User: The target is large ribosomal subunit protein uL10, part of the ribosomal stalk. Its sequence is: MNKDQKNEVIEALKEKFNQYNNFYVTNTESLTVAQVTKLRRICFDKNVEMKVAKNTLIKKALESIDSTKFTGVYESLNGVTALLFSENAKEPALIISSFRAESKGEKPVLKAAYIDSSIFVGDKELESLKTLKSKNDLIGEIIGLLQSPAKNVISGLNAGGKLASLVKALEERAQA

The starting design is a 70-residue minibinder: STYVELLREMLEILDAIERLAQNRIVRRYIRMIKREVRRILREGPDYQSLVRLLDFMTRAIERMIRELRQ

A model of the two together, with the target as the first chain:
């Protein structure tokens, strides 16, 4: 691969890293051609983009976006790397888990995931990633804590005032 | 990040609760939660810090209720 070809890959990777708020770093080493083809088809059907790229080019793309933001990912850039991108942050974890179960194997291996500025390192994190809460889920749980009937003792409210308006505004933001 | 606006709005709600609360115990726990939210804002919010905040709030509110029932 010459310098111009490397730069094209780096720019394409940068576009993907900027398009999505998350990505998964997986090891696909030892998968057969048939298995890789099947994995690509599953990803396509679930609107997950799968990109195999050299680790040095992935690192260059991430460093060019931000010098420190992705530092926790770089130790995971080893072996044969496939990146997974999705609008649904937990979908790649579900695909990895179901693919392993169906193939009765340990591959692909999760090396890392970057989710809304949090970095998850190691295959042990796969189960946590399958249960990711959406932003709207987190907002709804926070609102529920503030409005819980058992906890309304703190309101002592005239519940109709400014506080009710603020809570309603937060609920509307969660629904958006 | 997208969480900054959420946390700032949450501070406004917590401020309102604190001002309206007439019970000292309630104000104390609301101030504890506000301090945690401000800390996360200073350090840069991310997914994991929001999950930890939710856990922190849950435990704080449960303890507050226990103290109010005494």
């Amino acid at each position: 691969m010459n310098k111009d070809q490397k730069n094209e890959v780096i720019e394409a990777l940068k576009e993907k890293f900027n398009q999505y708020n998350n990505f998964y770093v997986t090891n696909t080493e030892s998968l057969t051609v048939a298995q890789v083809t099947k994995l690509r088809r599953i990803c396509f059907d679930k609107n997950v983009e799968m990109k195999v790229a050299k680790n040095t080019l992935i690192k260059k793309a991430l460093e060019s976006i931000d010098s420190t933001k992705f530092t926790g990912v770089y130790e995971s850039l080893n072996g044969v790397t496939a990146l997974l991108f999705s609008e649904n942050a937990k979908e790649p974890a579900l695909i990895i888990s179901s693919f392993r179960a169906e193939s009765k194997g340990e591959k692909p291996v999760l090396k890392a995931a970057y989710i809304d500025s949090s970095i998850f390192v190691g295959d042990k994190e796969l189960e946590s990633l399958k249960t990711l809460k959406s932003k709207n889920d987190l907002i709804g749980e926070i609102i529920g804590l503030l409005q819980s009937p058992a906890k309304n003792v703190i309101s002592g409210l005239n519940a109709g005032g400014k506080l009710a308006s603020l809570v309603k505004a937060l609920e509307e933001r969660a629904q958006a | 990040s997208t969480y900054v606006e959420l946390l700032r709005e949450m501070l406004e709600i917590l401020d309102a609760i604190e001002r309206l609360a007439q019970n000292r115990i309630v104000r104390r726990y609301i101030r504890m939660i506000k301090r945690e939210v401000r800390r996360i804002l200073r350090e840069g919010p991310d997914y994991q810090s929001l999950v930890r905040l939710l856990d922190f709030m849950t435990r704080a509110i449960e303890r507050m209720i226990r103290e109010l029932r005494q």

What site does it cover?

Expert: It lies against a largely hydrophobic helical surface running from Lys135 to Arg173, and a neighbouring stretch of loop and strand around Asp116 to Phe120. Residues numbered above 100 are the target's, and the rest are the binder's. All structures and binding effects here are computed predictions, not experimental measurements. Each candidate is compared with the template, the best design so far.

User: Asp46, in a binder loop, rests against Ser117 and hydrogen-bonds to Ser118. Does Asp46Lys improve complementarity at the interface?

Expert: No, predicted binding is essentially unchanged, so the template stays. Lysine keeps the Ser117 contact and loses the hydrogen bond, which suggests that this bond contributes little.

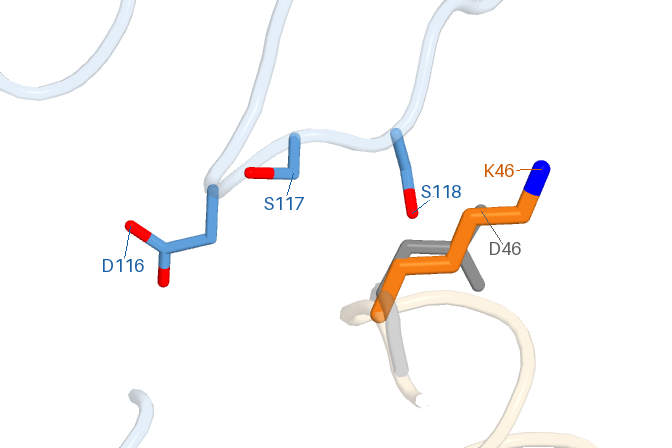
Asp46Lys beside Asp116, Ser117 and Ser118, with the old side chain gray, the new one orange and target residues blue. In every panel, a dashed line is a polar contact in that particular model; only those that persist from model to model count as bonds in the text.

User: Thr58, on the binder's third helix, only grazes Leu145. Should Thr58Leu be considered a gain-of-binding variant?

Expert: No, its predicted effect is neutral, and threonine stays. Leucine does settle against Leu145, but this extra hydrophobic contact seems too modest to matter.

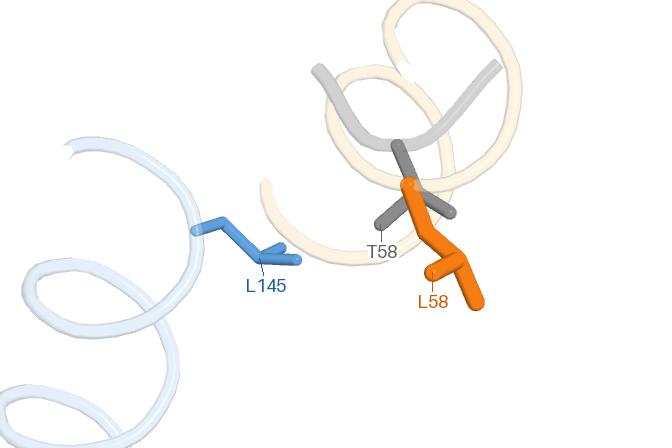
Thr58Leu next to the target's Leu145.

User: Glu12, on the binder's first helix, brushes Leu166. Does Glu12Arg outperform the template at binding?

Expert: No, they are predicted to perform alike, and the change is dropped. Arginine finds no lasting partner on the target, which probably explains why reversing the charge matters so little.

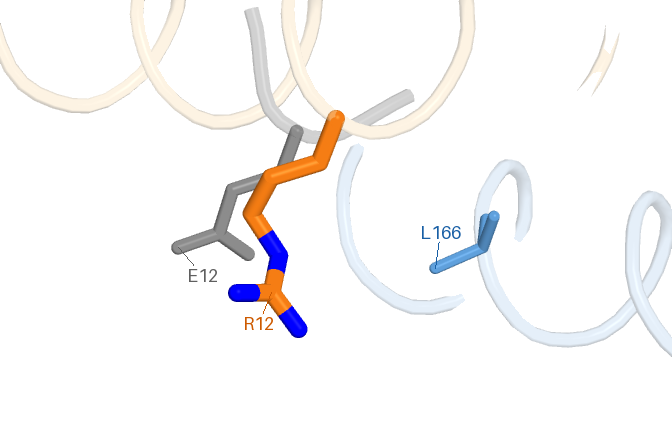
Glu12Arg shown with the target's Leu166.

User: Ala16, one turn along, scarcely reaches Leu163 and Leu166. True or false: with Ala16Leu, the binder no longer binds as well as the template.

Expert: False; it is predicted to bind better, and this becomes the template. Leucine sits against Leu163, plausibly filling hydrophobic space that alanine's methyl group leaves open. Elsewhere on the helix, Tyr3 gains Ile139, Leu6 gains Ala174, Glu9 shifts its packing from Arg173 to Leu170, and Glu5 loses its salt bridge to Arg173.

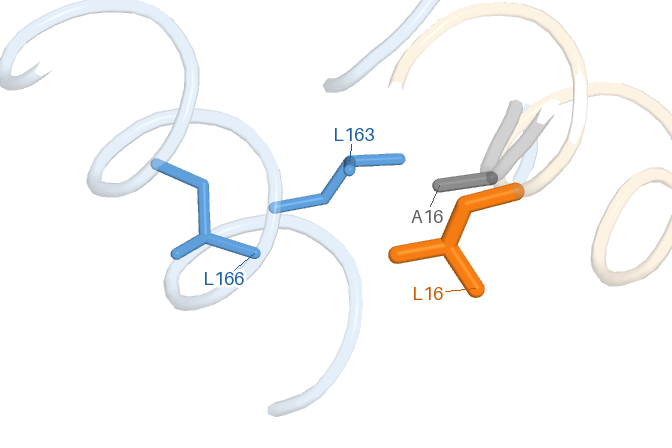
Ala16Leu with the target's Leu163 and Leu166.

User: Its neighbour Ile17 lies against Ala150 and Leu163. Is binding diminished in the Ile17Gln variant?

Expert: Yes, predicted binding is diminished, so isoleucine stays. Glutamine hydrogen-bonds to the backbone of Leu146 but gives up both nonpolar contacts. Ile30 also leaves Pro149, and Leu53 leaves Ile142. The new bond probably cannot repay the lost packing and the cost of stripping water from an amide.

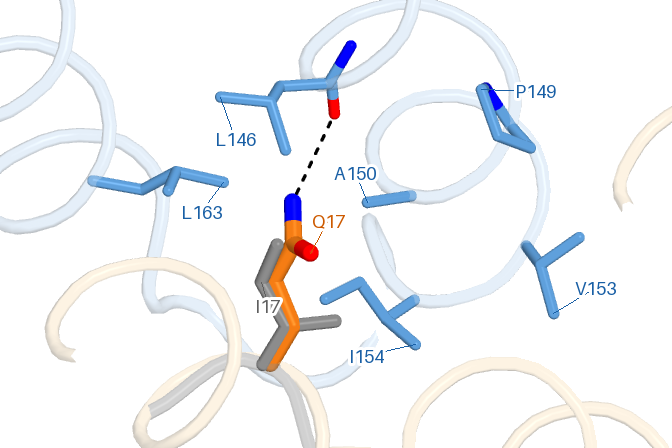
Ile17Gln among the target's Leu146, Pro149, Ala150 and Leu163.

User: Leu54, on the third helix, contacts Glu141, Ile142 and Leu145. Does Leu54Ile make the interface more complementary?

Expert: Yes, modelled binding improves, and the change joins the template. Isoleucine keeps Glu141 and Ile142 and trades Leu145 for Leu138. The two side chains are the same size, so branching nearer the backbone may simply fit better. Other contacts shift both ways: Ile13 gains Leu146 and Leu16 gains Leu166, for example, while Leu50 eases away from Ile142.

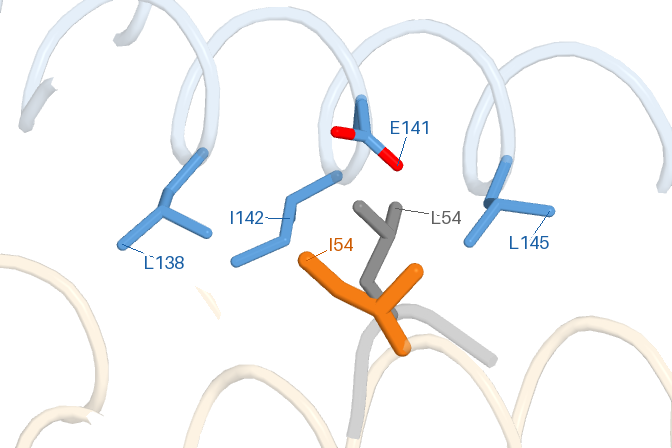
Leu54Ile with the target's Leu138, Glu141, Ile142 and Leu145.

User: Ile65, late in the third helix, makes only glancing contact with Ser148. Does Ile65Glu count as a gain-of-binding variant?

Expert: Yes, it gains binding in the prediction and is carried forward. Glutamate hydrogen-bonds to Ser148, whose hydroxyl likely suits a carboxylate better than a hydrocarbon. The salt bridge between Glu5 and Arg173 also returns, while Leu16 loses Leu166.

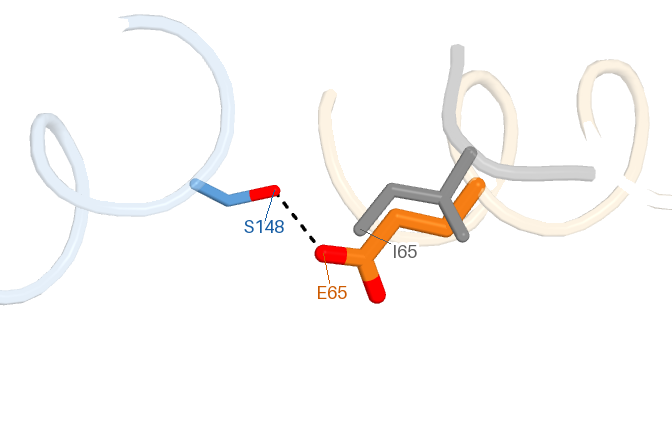
Ile65Glu beside the target's Ser148.

User: Leu50, early in that helix, lightly touches Leu138 and Ile142. Does Leu50Trp outperform the template?

Expert: No, it is predicted to underperform, and leucine stays. Tryptophan presses against both residues and Met57 gains Ile142, but Ile13 loses Leu146. The contacts do not clearly explain the setback, though the bulky ring may disturb how the helices sit.

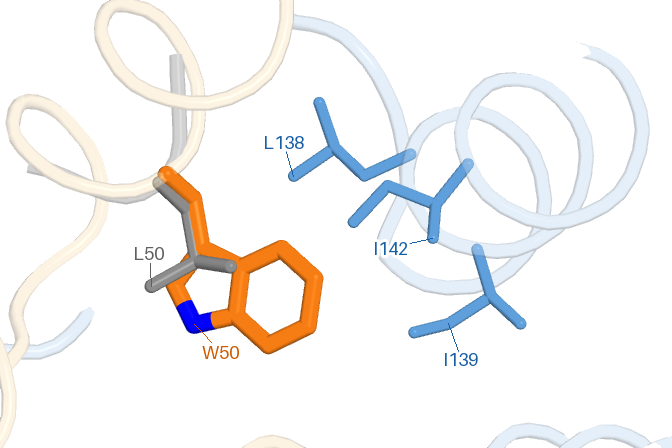
Leu50Trp with the target's Leu138, Ile139 and Ile142.

User: Thr58 still just skims Leu145. True or false: with Thr58Lys, the binder no longer binds as well as the template.

Expert: False; it is expected to bind about as well, and the template stands. Lysine lies along Leu145 and forms a salt bridge with Glu141, but also approaches the positive Lys133. Attraction and repulsion may roughly cancel.

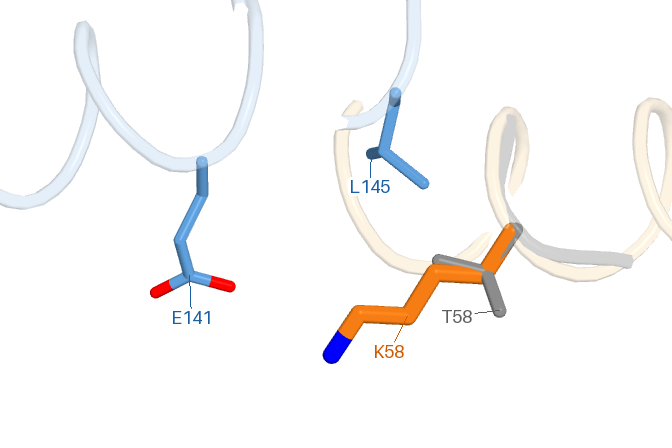
Thr58Lys near the target's Glu141 and Leu145.

User: Back at Leu50, with its faint contact to Leu138 and Ile142, does Leu50Met diminish binding?

Expert: No, predicted binding is undiminished, though no better, so leucine remains. Methionine touches the same pair just as lightly. This position seems to accept a medium-sized hydrophobic chain more readily than a large, rigid ring.

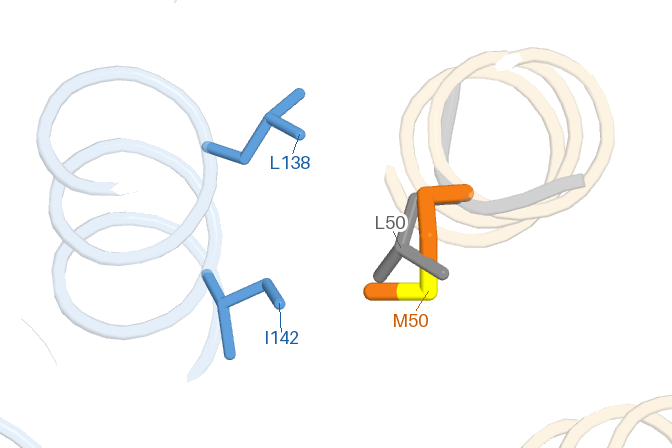
Leu50Met beside the target's Leu138 and Ile142.

User: Ile54 now nestles against Leu138, Glu141 and Ile142. Does Ile54Tyr improve the fit to the target?

Expert: No, computed binding worsens, and isoleucine is retained. Tyrosine reaches Leu145 instead of Leu138, as leucine does. The first helix gains some hydrophobic contacts, but Tyr3 loses its hydrogen bond and packing with Asp116, and Glu5 loses its salt bridge. Together, the variants suggest that a compact side chain reaching Leu138 suits this spot.

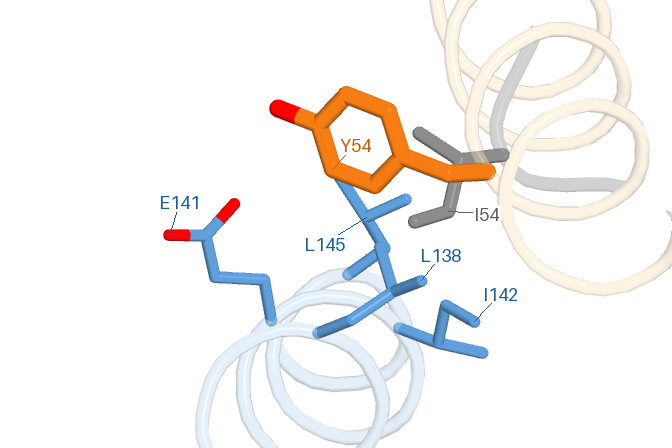
Ile54Tyr among the target's Leu138, Glu141, Ile142 and Leu145.

User: Leu6, early in the first helix, meets Ile139, Leu170 and Arg173. Should Leu6Met be considered a gain-of-binding variant?

Expert: No, the modelled effect is neutral, and it is not adopted. Methionine keeps Ile139 and Leu170 but not Arg173, while Ile17 moves from Leu163 to Val153. A similarly sized nonpolar chain apparently does much the same job.

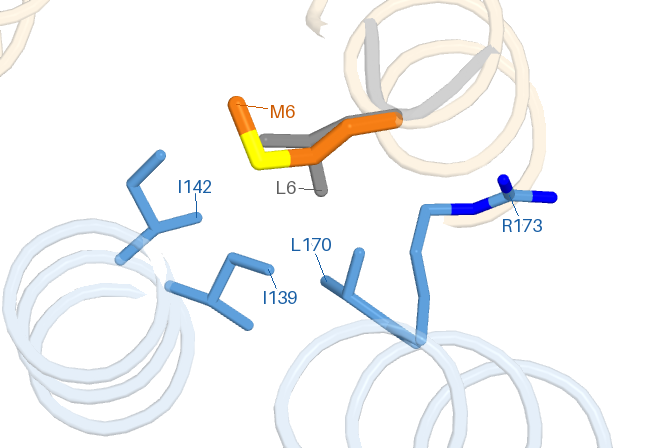
Leu6Met with the target's Ile139, Ile142, Leu170 and Arg173.

User: Leu6Ala shortens that same leucine, which spans Ile139, Leu170 and Arg173. Does this candidate outperform the template?

Expert: No, the two perform alike in the prediction, so the template is unchanged. Alanine retains only Ile139, while Ile17 picks up Val153 and Tyr47 picks up Ile115. Either leucine's other contacts add little, or those gains compensate.

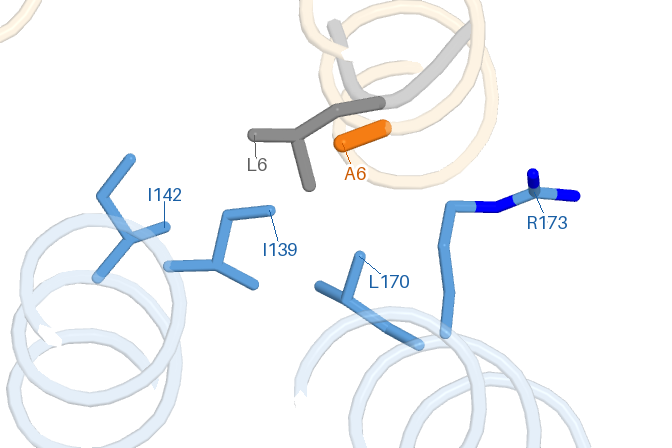
Leu6Ala with the target's Ile139, Ile142, Leu170 and Arg173.

User: Tyr47 begins the third helix. Its backbone hydrogen-bonds to Ser118 and the backbone of Asp116, its ring lies against Phe120, Leu132 and Leu138, and its hydroxyl bonds to the backbone of Lys133. True or false: with Tyr47Gln, the binder no longer binds as well as the template.

Expert: True, it is predicted to bind far less well, so tyrosine stays. This candidate cannot be placed reliably on the target, leaving its contacts unknown. Glutamine presumably cannot replace a ring that both fills a hydrophobic pocket and positions a hydroxyl for bonding.

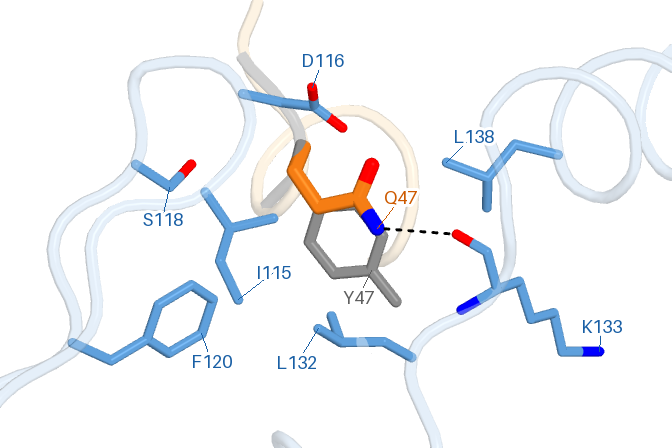
Tyr47Gln with the target's Asp116, Ser118, Phe120, Leu132, Lys133 and Leu138.

User: Leu6 still rests on Ile139, Leu170 and Arg173. Is binding diminished in the Leu6Trp variant?

Expert: No, predicted binding is enhanced, and this becomes the template. Tryptophan leaves Arg173 but covers Ile139, Ile142, Ile143, Leu170 and Ala174, and its ring NH hydrogen-bonds to the backbone of Leu170. Met10 also takes over contact with Leu146 from Ile13. Since alanine, methionine and leucine fare alike, the gain likely comes from a breadth of contact and a bond that none of them offers.

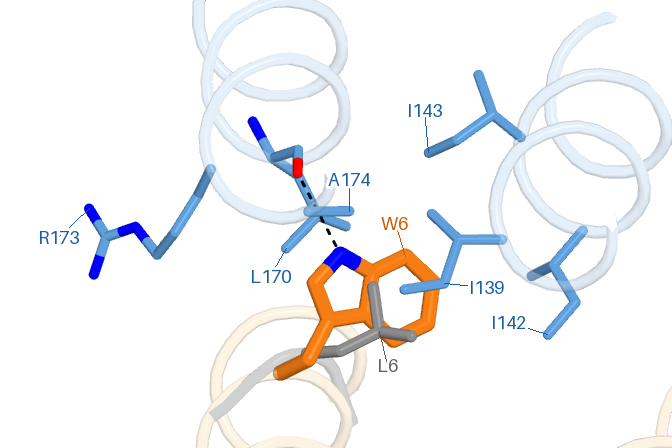
Leu6Trp among the target's Ile139, Ile142, Ile143, Leu170 and Ala174.

User: Ile13, midway along the first helix, contacts Leu166, Val167 and Leu170. Does Ile13Leu improve complementarity?

Expert: No, predicted binding is about the same, and isoleucine stays. Leucine keeps those partners and adds Leu163, so this patch appears to tolerate either branching pattern.

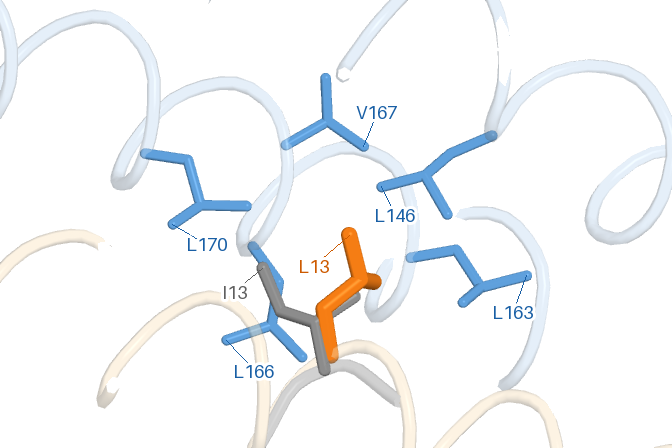
Ile13Leu with the target's Leu163, Leu166, Val167 and Leu170.

User: Which design comes out best overall?

Expert: The one carrying Leu6Trp/Ala16Leu/Leu54Ile/Ile65Glu. It is predicted to bind far better than the starting design, with a confidently modelled interface. Its sequence is: STYVEWLREMLEILDLIERLAQNRIVRRYIRMIKREVRRILREGPDYQSLVRLIDFMTRAIERMERELRQ

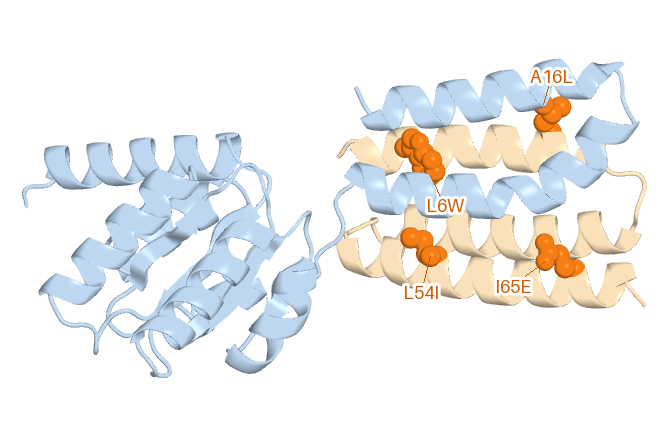
The whole final complex, with the target pale blue, the binder pale orange and the side chains changed by Leu6Trp/Ala16Leu/Leu54Ile/Ile65Glu as orange spheres.

User: What does this target want from a binder?

Expert: The predictions favor Tyr47 as an anchor among Phe120, Leu132 and Leu138, together with a hydrophobic face on the first helix. That face has a broad Trp6 between Ile139 and Leu170, isoleucine or leucine at 13, and Leu16 and Ile17 against Leu163. On the third helix, they favor a compact Ile54 against Leu138 and Ile142, and a polar Glu65 to pair with Ser148.

They argue against glutamine at 17 and especially 47, and against the bulky rings of tryptophan at 50 and tyrosine at 54. The changes at 12, 46 and 58 make little difference. An added contact, hydrogen bond or salt bridge does not guarantee better predicted binding, which seems to depend on matching each side chain's shape and polarity to its own patch of the target.